Mutating a minibinder against a bacterial DUF2267 protein

The target is a bacterial DUF2267 domain-containing protein.

Target sequence: MAMHVAAFEKTIEKSNAWIRELMQDLEWNDPQRAYRALRVVLHALRDHLPLGETAQLGAQLPMLLRGLYFEGWRPADRLAKERHEADFLLRVAEYFDNDSELETVGDLSRMVSAVFRILSRHVSRGEIADIVHLLPRELREYWA

Starting binder sequence: SRVERKMREVRRLAEEALRLARSDEDRESAESFLARGERAAADPRRSEPSIVLKLNLVIDALRKIIERLRAE

Computed backbone of the complex, before any changes:
């Protein structure tokens, strides 16, 4: 007996669309690499936001990406006193360890900005504004 | 090595940031970035390019702290 759940198919379609959009913005040819970029930036964002804002952003993600976003979440780690742009970028870099194509700070910043722009296109303007206000000041231009 | 050269720069910048620090917050930031740099450089499981990327992030952060403190 074949089982078919339309919501599961739709979230796969939406998630793949975000991956293709990210690949296009970064001019990357590897969907697995784009998936890792999306995953690590979402995790860094989750861990740098207060609990309420983490939940509010999650509510606006496609269902499959919401699961990805909460995977491995340790809420206690979110309140680390990490105030600088470099704190955010170091957390992202640690996840991308040994990726030879992300060798410069510029490569890393470009990747993060591309993910932020994907979020800006799909998440409500009010929610993006709240997030931007809560992150280190130097990251604000990444969203433009 | 590149890692050794970068760590010398990290230590130099951290010492300068600590000399210029005017608050506990600035001191804690400089010490935190120094410790993160030392942890990255000491990790035997990471490639040299990965370590250098992290050290460059630490260097950039310490330089920004120093620049702000000198301008104030």
């Amino acid at each position: 007996m074949a089982m078919h759940v339309a919501a599961f198919e739709k979230t796969i379609e939406k998630s793949n669309a975000w991956i293709r959009e990210l690949m296009q913005d970064l001019e990357w040819n590897d969907p697995q690499r784009a998936y890792r970029a999306l995953r690590v930036v979402l995790h860094a964002l989750r861990d740098h936001l207060p609990l309420g804002e983490t939940a509010q952003l999650g509510a606006q993600l496609p269902m499959l990406l919401r699961g990805l976003y909460f995977e491995g979440w340790r809420p206690a780690d979110r309140l680390a006193k990490e105030r600088h742009e470099a704190d955010f970028l170091l957390r992202v870099a640690e996840y991308f360890d040994n990726d030879s194509e992300l060798e410069t700070v510029g490569d890393l910043s470009r990747m993060v900005s591309a993910v932020f722009r994907i979020l800006s296109r799909h998440v409500s303007r009010g929610e993006i504004a709240d997030i931007v206000h809560l992150l280190p000041r130097e990251l604000r231009e990444y969203w433009a | 090595s590149r890692v050794e050269r970068k760590m010398r720069e990290v230590r130099r910048l951290a010492e300068e940031a600590l000399r210029l620090a005017r608050s506990d917050e600035d001191r804690e930031s400089a010490e935190s970035f120094l410790a993160r740099g030392e942890r990255a450089a000491a990790d035997p499981r990471r490639s040299e390019p990965s370590i250098v990327l992290k050290l460059n992030l630490v260097i950039d952060a310490l330089r920004k702290i120093i620049e702000r403190l000198r301008a104030e």

All structures and binding outcomes described here are computed predictions, not measurements.

The first design mutates binder arginine 36 to phenylalanine, arginine 46 to serine, leucine 57 to phenylalanine and valine 58 to isoleucine. The arginines form salt bridges with target Asp87 and Asp97 respectively, the leucine rests on target Leu89, Leu90, Val105 and Leu108, and the valine grazes Leu90. The thing to know about this combination is that it greatly weakens the predicted interaction. No reliable bound arrangement emerges, so contacts cannot identify the cause, and the starting design is kept.

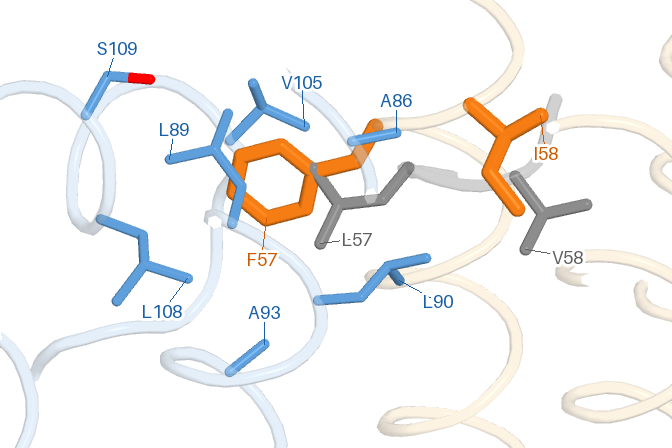
Binder leucine 57 to phenylalanine and valine 58 to isoleucine near target Leu89, Leu90 and Val105, with old side chains gray, new ones orange and target residues blue. Throughout, dashed lines are the polar contacts of just the one model drawn; the text counts only contacts that most of the models share.

The next design changes binder serine 29 to aspartate, on the second helix, where the serine hydrogen-bonds to target His84. For this variant, we would expect binding on par with the starting design's. The aspartate keeps that bond, lies against the histidine and adds a salt bridge to target Arg83. The cost of stripping water from the charges may offset their attraction. The mutation is set aside.

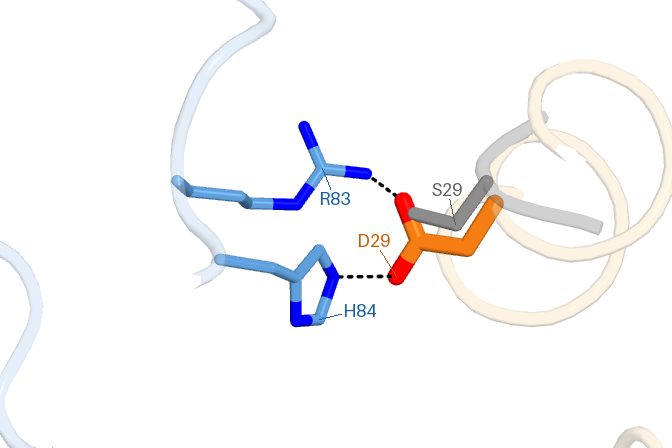
Binder serine 29 to aspartate beside target Arg83 and His84.

Another design combines binder glutamate 25 to alanine, lysine 54 to asparagine, valine 58 to threonine and aspartate 60 to isoleucine. The glutamate pairs with target Arg83, the lysine lies along target Leu90, Ala93 and Glu94, and the others brush target Leu90 and Val105 respectively. In this binder, the set sharply reduces predicted binding. Binder Ile60 now meets target Val105, but the alanine has no lasting contact and the asparagine retains only Leu90. Shortening two long, charged side chains probably costs more than the isoleucine returns.

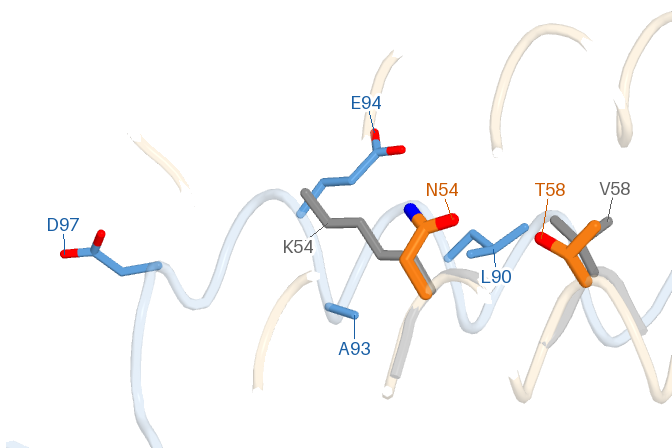
Binder lysine 54 to asparagine and valine 58 to threonine near target Leu90, Ala93 and Glu94.

On the binder's third helix, asparagine 56 to tyrosine replaces a residue that just reaches target Val105. Taken on its own, the mutation appears to disfavor binding in the prediction. The ring settles on that valine and binder Leu53 gains target Leu108, but binder Ser29 loses its hydrogen bond to target His84. Accommodating the ring may shift the binder at the expense of a distant contact.

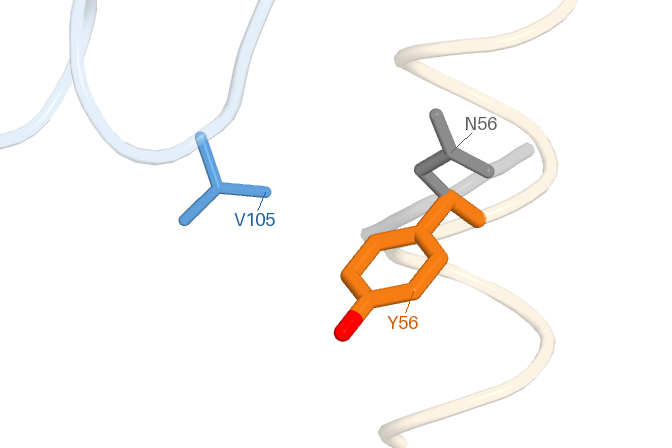
Binder asparagine 56 to tyrosine beside target Val105.

The following design carries binder serine 29 to threonine, arginine 46 to asparagine, leucine 53 to asparagine and lysine 64 to arginine. On the target, the serine contacts His84, the arginine Asp97, the leucine Thr104 and Val105, and the lysine Glu85. Adding these mutations is predicted to make binding much weaker. Binder Arg64 preserves its salt bridge, but binder Thr29 disengages, binder Asn46 hardly reaches the target, and binder Asn53 exchanges packing for a hydrogen bond to the backbone of target Val105. That bond may be a poor substitute for nonpolar contact, though the losses cannot be separated.

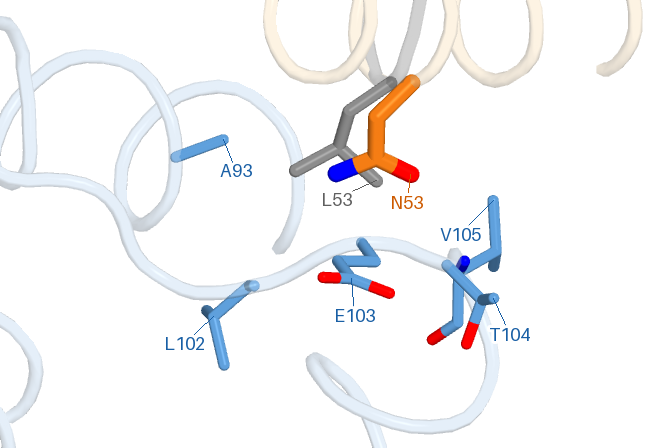
Binder leucine 53 to asparagine near target Thr104 and Val105.

Binder isoleucine 65 to tyrosine alters a third-helix residue that leans on target His84. This mutation weakens the modelled interaction. The tyrosine still meets the histidine, and binder Leu53 even gains target Leu102, so the contacts do not explain the decline.

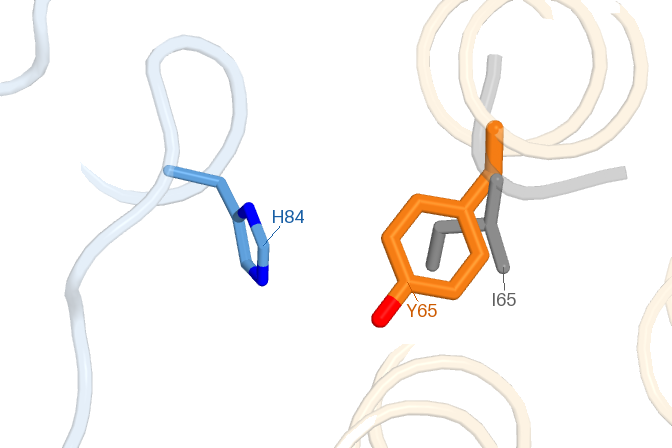
Binder isoleucine 65 to tyrosine beside target His84.

Binder phenylalanine 33 to tyrosine adds a hydroxyl to a second-helix ring seated among target His84, Ala86, Asp87 and Leu90. For this variant, we would expect weaker binding than for the best design so far, still the starting sequence. The tyrosine hydrogen-bonds to Asp87 and keeps Leu90 but leaves His84 and Ala86, while binder Ser29 loses its bond to the histidine. Satisfying the hydroxyl seems to draw the ring out of its seat.

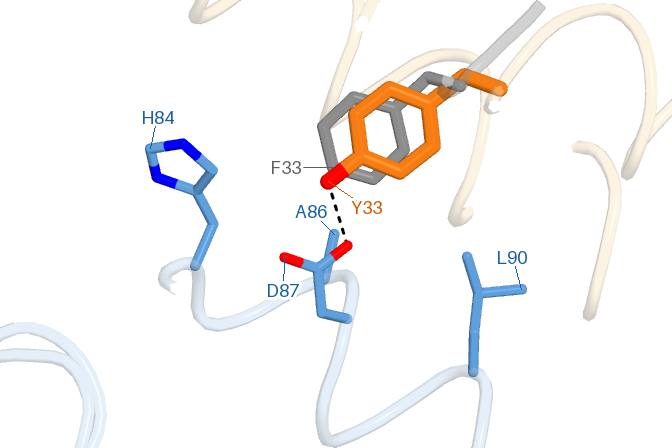
Binder phenylalanine 33 to tyrosine among target His84, Ala86, Asp87 and Leu90.

Next come binder arginine 36 to lysine, serine 50 to arginine, lysine 54 to methionine and leucine 57 to glutamine. On the target, the original arginine pairs with Asp87, the serine bonds to Asp97, and the lysine and leucine cover the surface around Leu90. In this binder, the combination greatly reduces computed binding. Binder Lys36 and Arg50 make new salt bridges to target Glu82 and Asp99 respectively. However, the methionine loses target Ala93, the glutamine loses target Val105 and Leu108, and binder Leu53 lifts off target Thr104 and Val105. Extra polar contacts apparently cannot replace the nonpolar packing.

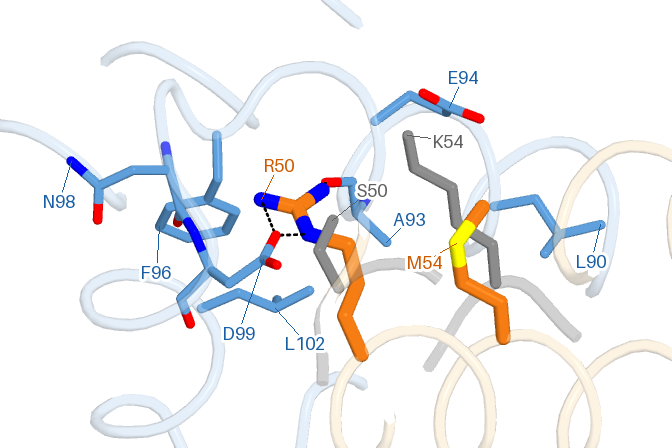
Binder serine 50 to arginine and lysine 54 to methionine near target Leu90, Ala93, Glu94 and Asp99.

Binder phenylalanine 33 to isoleucine replaces the ring touching target His84, Ala86, Asp87 and Leu90 with a branched side chain. Taken alone, it appears to disfavor modelled binding. The isoleucine makes no persistent contact with the target. Together with the tyrosine result, this suggests that the site prefers the reach of a flat ring without a polar tip.

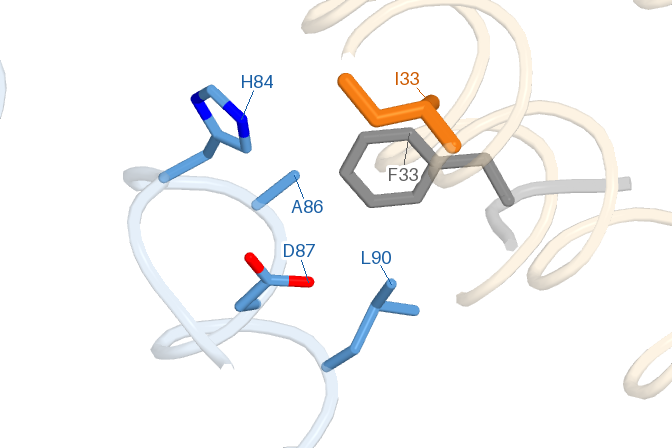
Binder phenylalanine 33 to isoleucine near target His84, Ala86, Asp87 and Leu90.

In a binder loop, arginine 45 to glycine removes the side chain of a residue that only skims target Asn98. This mutation should leave predicted binding about the same. The glycine has no stable partner, and binder Ser50 loses its hydrogen bond to target Asp97, so both contacts seem dispensable. The starting design stays.

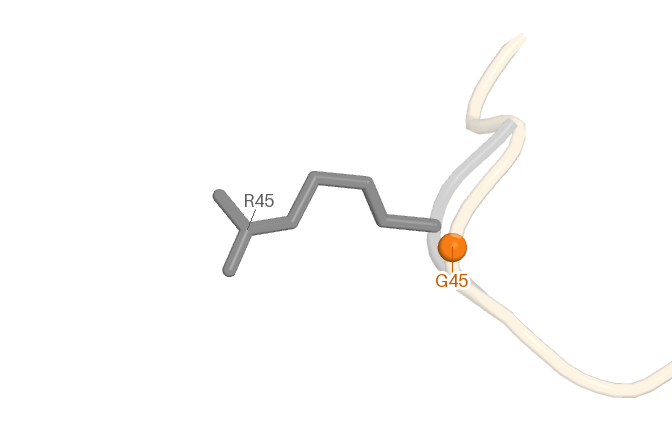
Binder arginine 45 to glycine, with no target residue close enough to be drawn.

Beside it, binder arginine 46 to glutamine neutralizes a residue that lies against target Asp97 and forms a salt bridge with it. The thing to know here is that the predicted interaction is essentially unchanged. The glutamine still touches the aspartate, binder Arg36 gains a salt bridge to target Glu94, and new hydrogen bonds reach target Asn98. This polar edge seems able to compensate by exchanging partners. The mutation is not retained.

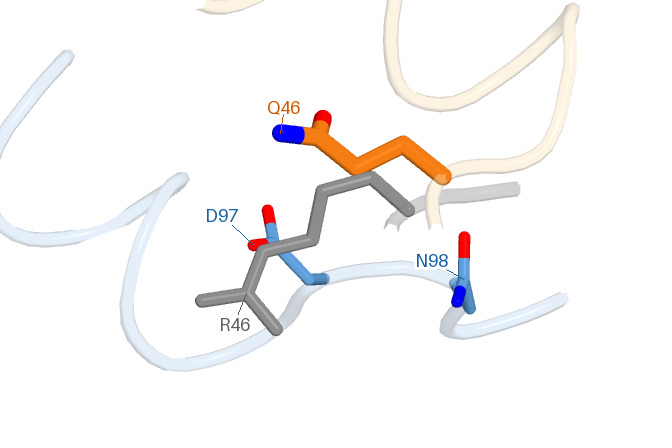
Binder arginine 46 to glutamine beside target Asp97 and Asn98.

A further design joins binder serine 29 to histidine, phenylalanine 33 to isoleucine, arginine 46 to threonine and leucine 53 to asparagine. The serine and phenylalanine share target His84, the arginine pairs with target Asp97, and the leucine covers target Thr104 and Val105. For this variant, we would expect far weaker binding than for the best design so far. The binder cannot be placed with confidence, perhaps because several separate footholds change at once.

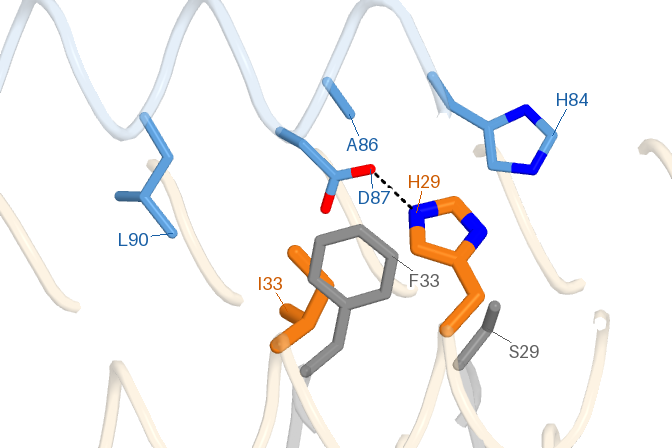
Binder phenylalanine 33 to isoleucine and serine 29 to histidine near target His84, Ala86, Asp87 and Leu90.

Binder valine 58 to isoleucine, now tried alone, lengthens a third-helix side chain that scarcely meets target Leu90. In this binder, the mutation boosts predicted binding. The isoleucine packs against that leucine, although binder Arg36 ceases to do so. The added carbon probably fills a small nonpolar gap, a benefit that was not apparent among the first design's other mutations. This becomes the best design so far, and binder Ile58 is carried forward.

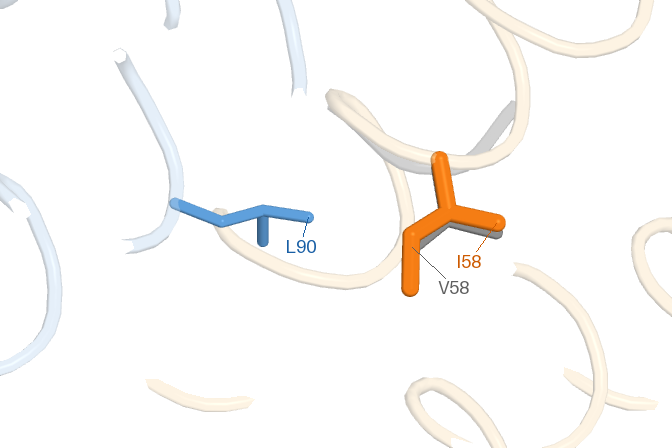
Binder valine 58 to isoleucine beside target Leu90.

Onto that background go binder glutamate 25 to valine, leucine 53 to alanine, lysine 54 to serine and isoleucine 65 to histidine. On the target, the glutamate pairs with Arg83, the leucine covers Thr104 and Val105, the lysine crosses Leu90 and Ala93 to pair with Glu94, and the isoleucine touches His84. Taken together, the mutations appear to disfavor predicted binding strongly. The valine and histidine hold no steady contacts, the serine barely reaches the target, and the alanine moves to target Glu103. Binder Arg2 and Asn56 also engage that glutamate, suggesting that the binder slips once its packing is trimmed. The set is discarded.

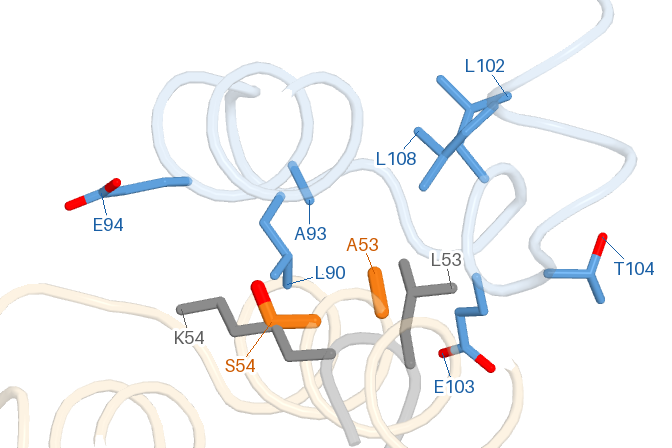
Binder leucine 53 to alanine and lysine 54 to serine near target Leu90, Ala93, Glu94 and Glu103.

The next design introduces binder serine 29 to aspartate, asparagine 56 to aspartate, leucine 57 to isoleucine and aspartate 60 to asparagine. The serine bonds to target His84, the leucine sits on target Leu89, Leu90 and Val105, and the other two graze Val105. Adding these mutations is expected to make binding tighter. Binder Asp29 again pairs with target Arg83, and binder Ile57 adds target Ala86 to its partners. Binder positions 56 and 60 stay marginal, while binder Phe33 gives up target Asp87 and Leu90. Isoleucine's branching may fit the patch better, but no mutation can take sole credit, and the aspartate at 29 was neutral alone. All four are carried forward.

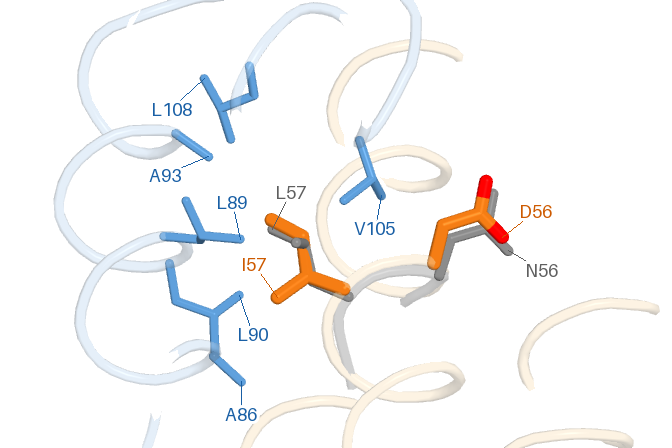
Binder leucine 57 to isoleucine and asparagine 56 to aspartate near target Ala86, Leu89, Leu90 and Val105.

Another design applies binder arginine 36 to serine, serine 50 to arginine, isoleucine 57 to leucine and asparagine 60 to aspartate. On the target, the original arginine pairs with Asp87, the serine contacts Phe96 and Asp97, the isoleucine covers Ala86, Leu89, Leu90 and Val105, and the asparagine brushes Val105. This set weakens the predicted interaction relative to the best design so far. Binder Ser36 loses the salt bridge, and binder Leu57 trades target Ala86 for Leu108. Binder Arg50 bonds to the target backbone at Ala93 and Phe96, but binder Ser47 releases target Asp97. Lost polar contacts and altered packing may both contribute.

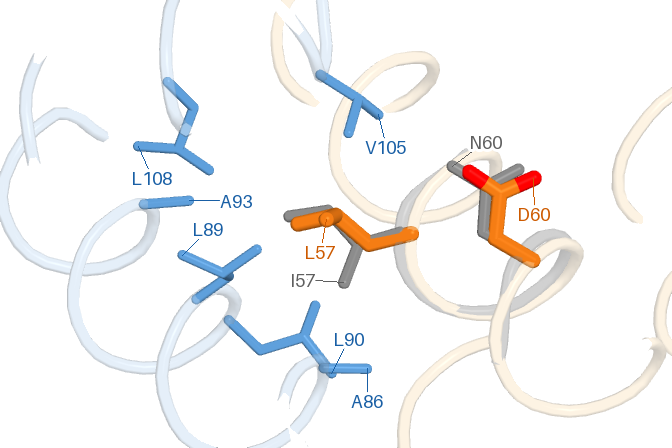
Binder isoleucine 57 to leucine and asparagine 60 to aspartate near target Ala86, Leu90, Val105 and Leu108.

The best design overall carries serine 29 to aspartate, asparagine 56 to aspartate, leucine 57 to isoleucine, valine 58 to isoleucine and aspartate 60 to asparagine. It is predicted to bind better than the starting design, with a confidently modelled interface.

Final binder sequence: SRVERKMREVRRLAEEALRLARSDEDREDAESFLARGERAAADPRRSEPSIVLKLDIIINALRKIIERLRAE

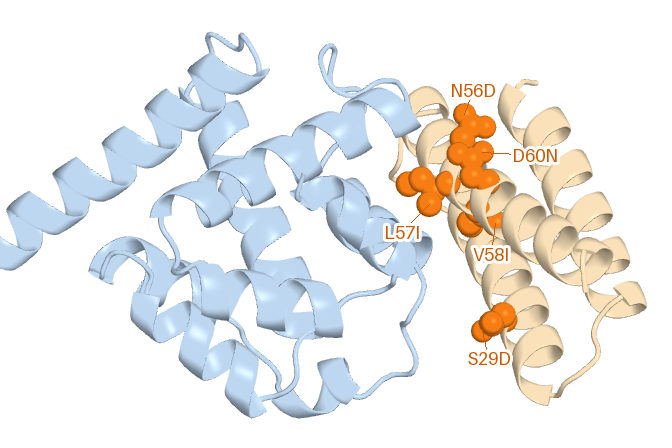
The final complex, with the target pale blue, the binder pale orange and side chains that differ from the start as orange spheres.

The predictions favor a binder that covers the target's nonpolar patch of Ala86, Leu89, Leu90 and Val105 with aliphatic side chains: Leu53, Ile57 and Ile58, of which only the last is isolated as an improvement. They also favor binder Phe33 against target His84 and Ala86, and the long binder Lys54 reaching across to target Glu94. Around this center, binder Glu25 and Asp29 complement target Arg83, while binder Arg36 and Lys64 pair with target Asp87 and Glu85 respectively. Binder loop positions 45 and 46 each tolerate losing their charge.

The predictions disfavor tyrosine at binder positions 33, 56 and 65, isoleucine at 33, and combinations that shorten 53 or 54 or make 53 or 57 polar. They reward close nonpolar fit, and added salt bridges or hydrogen bonds do not appear to make up for losing it.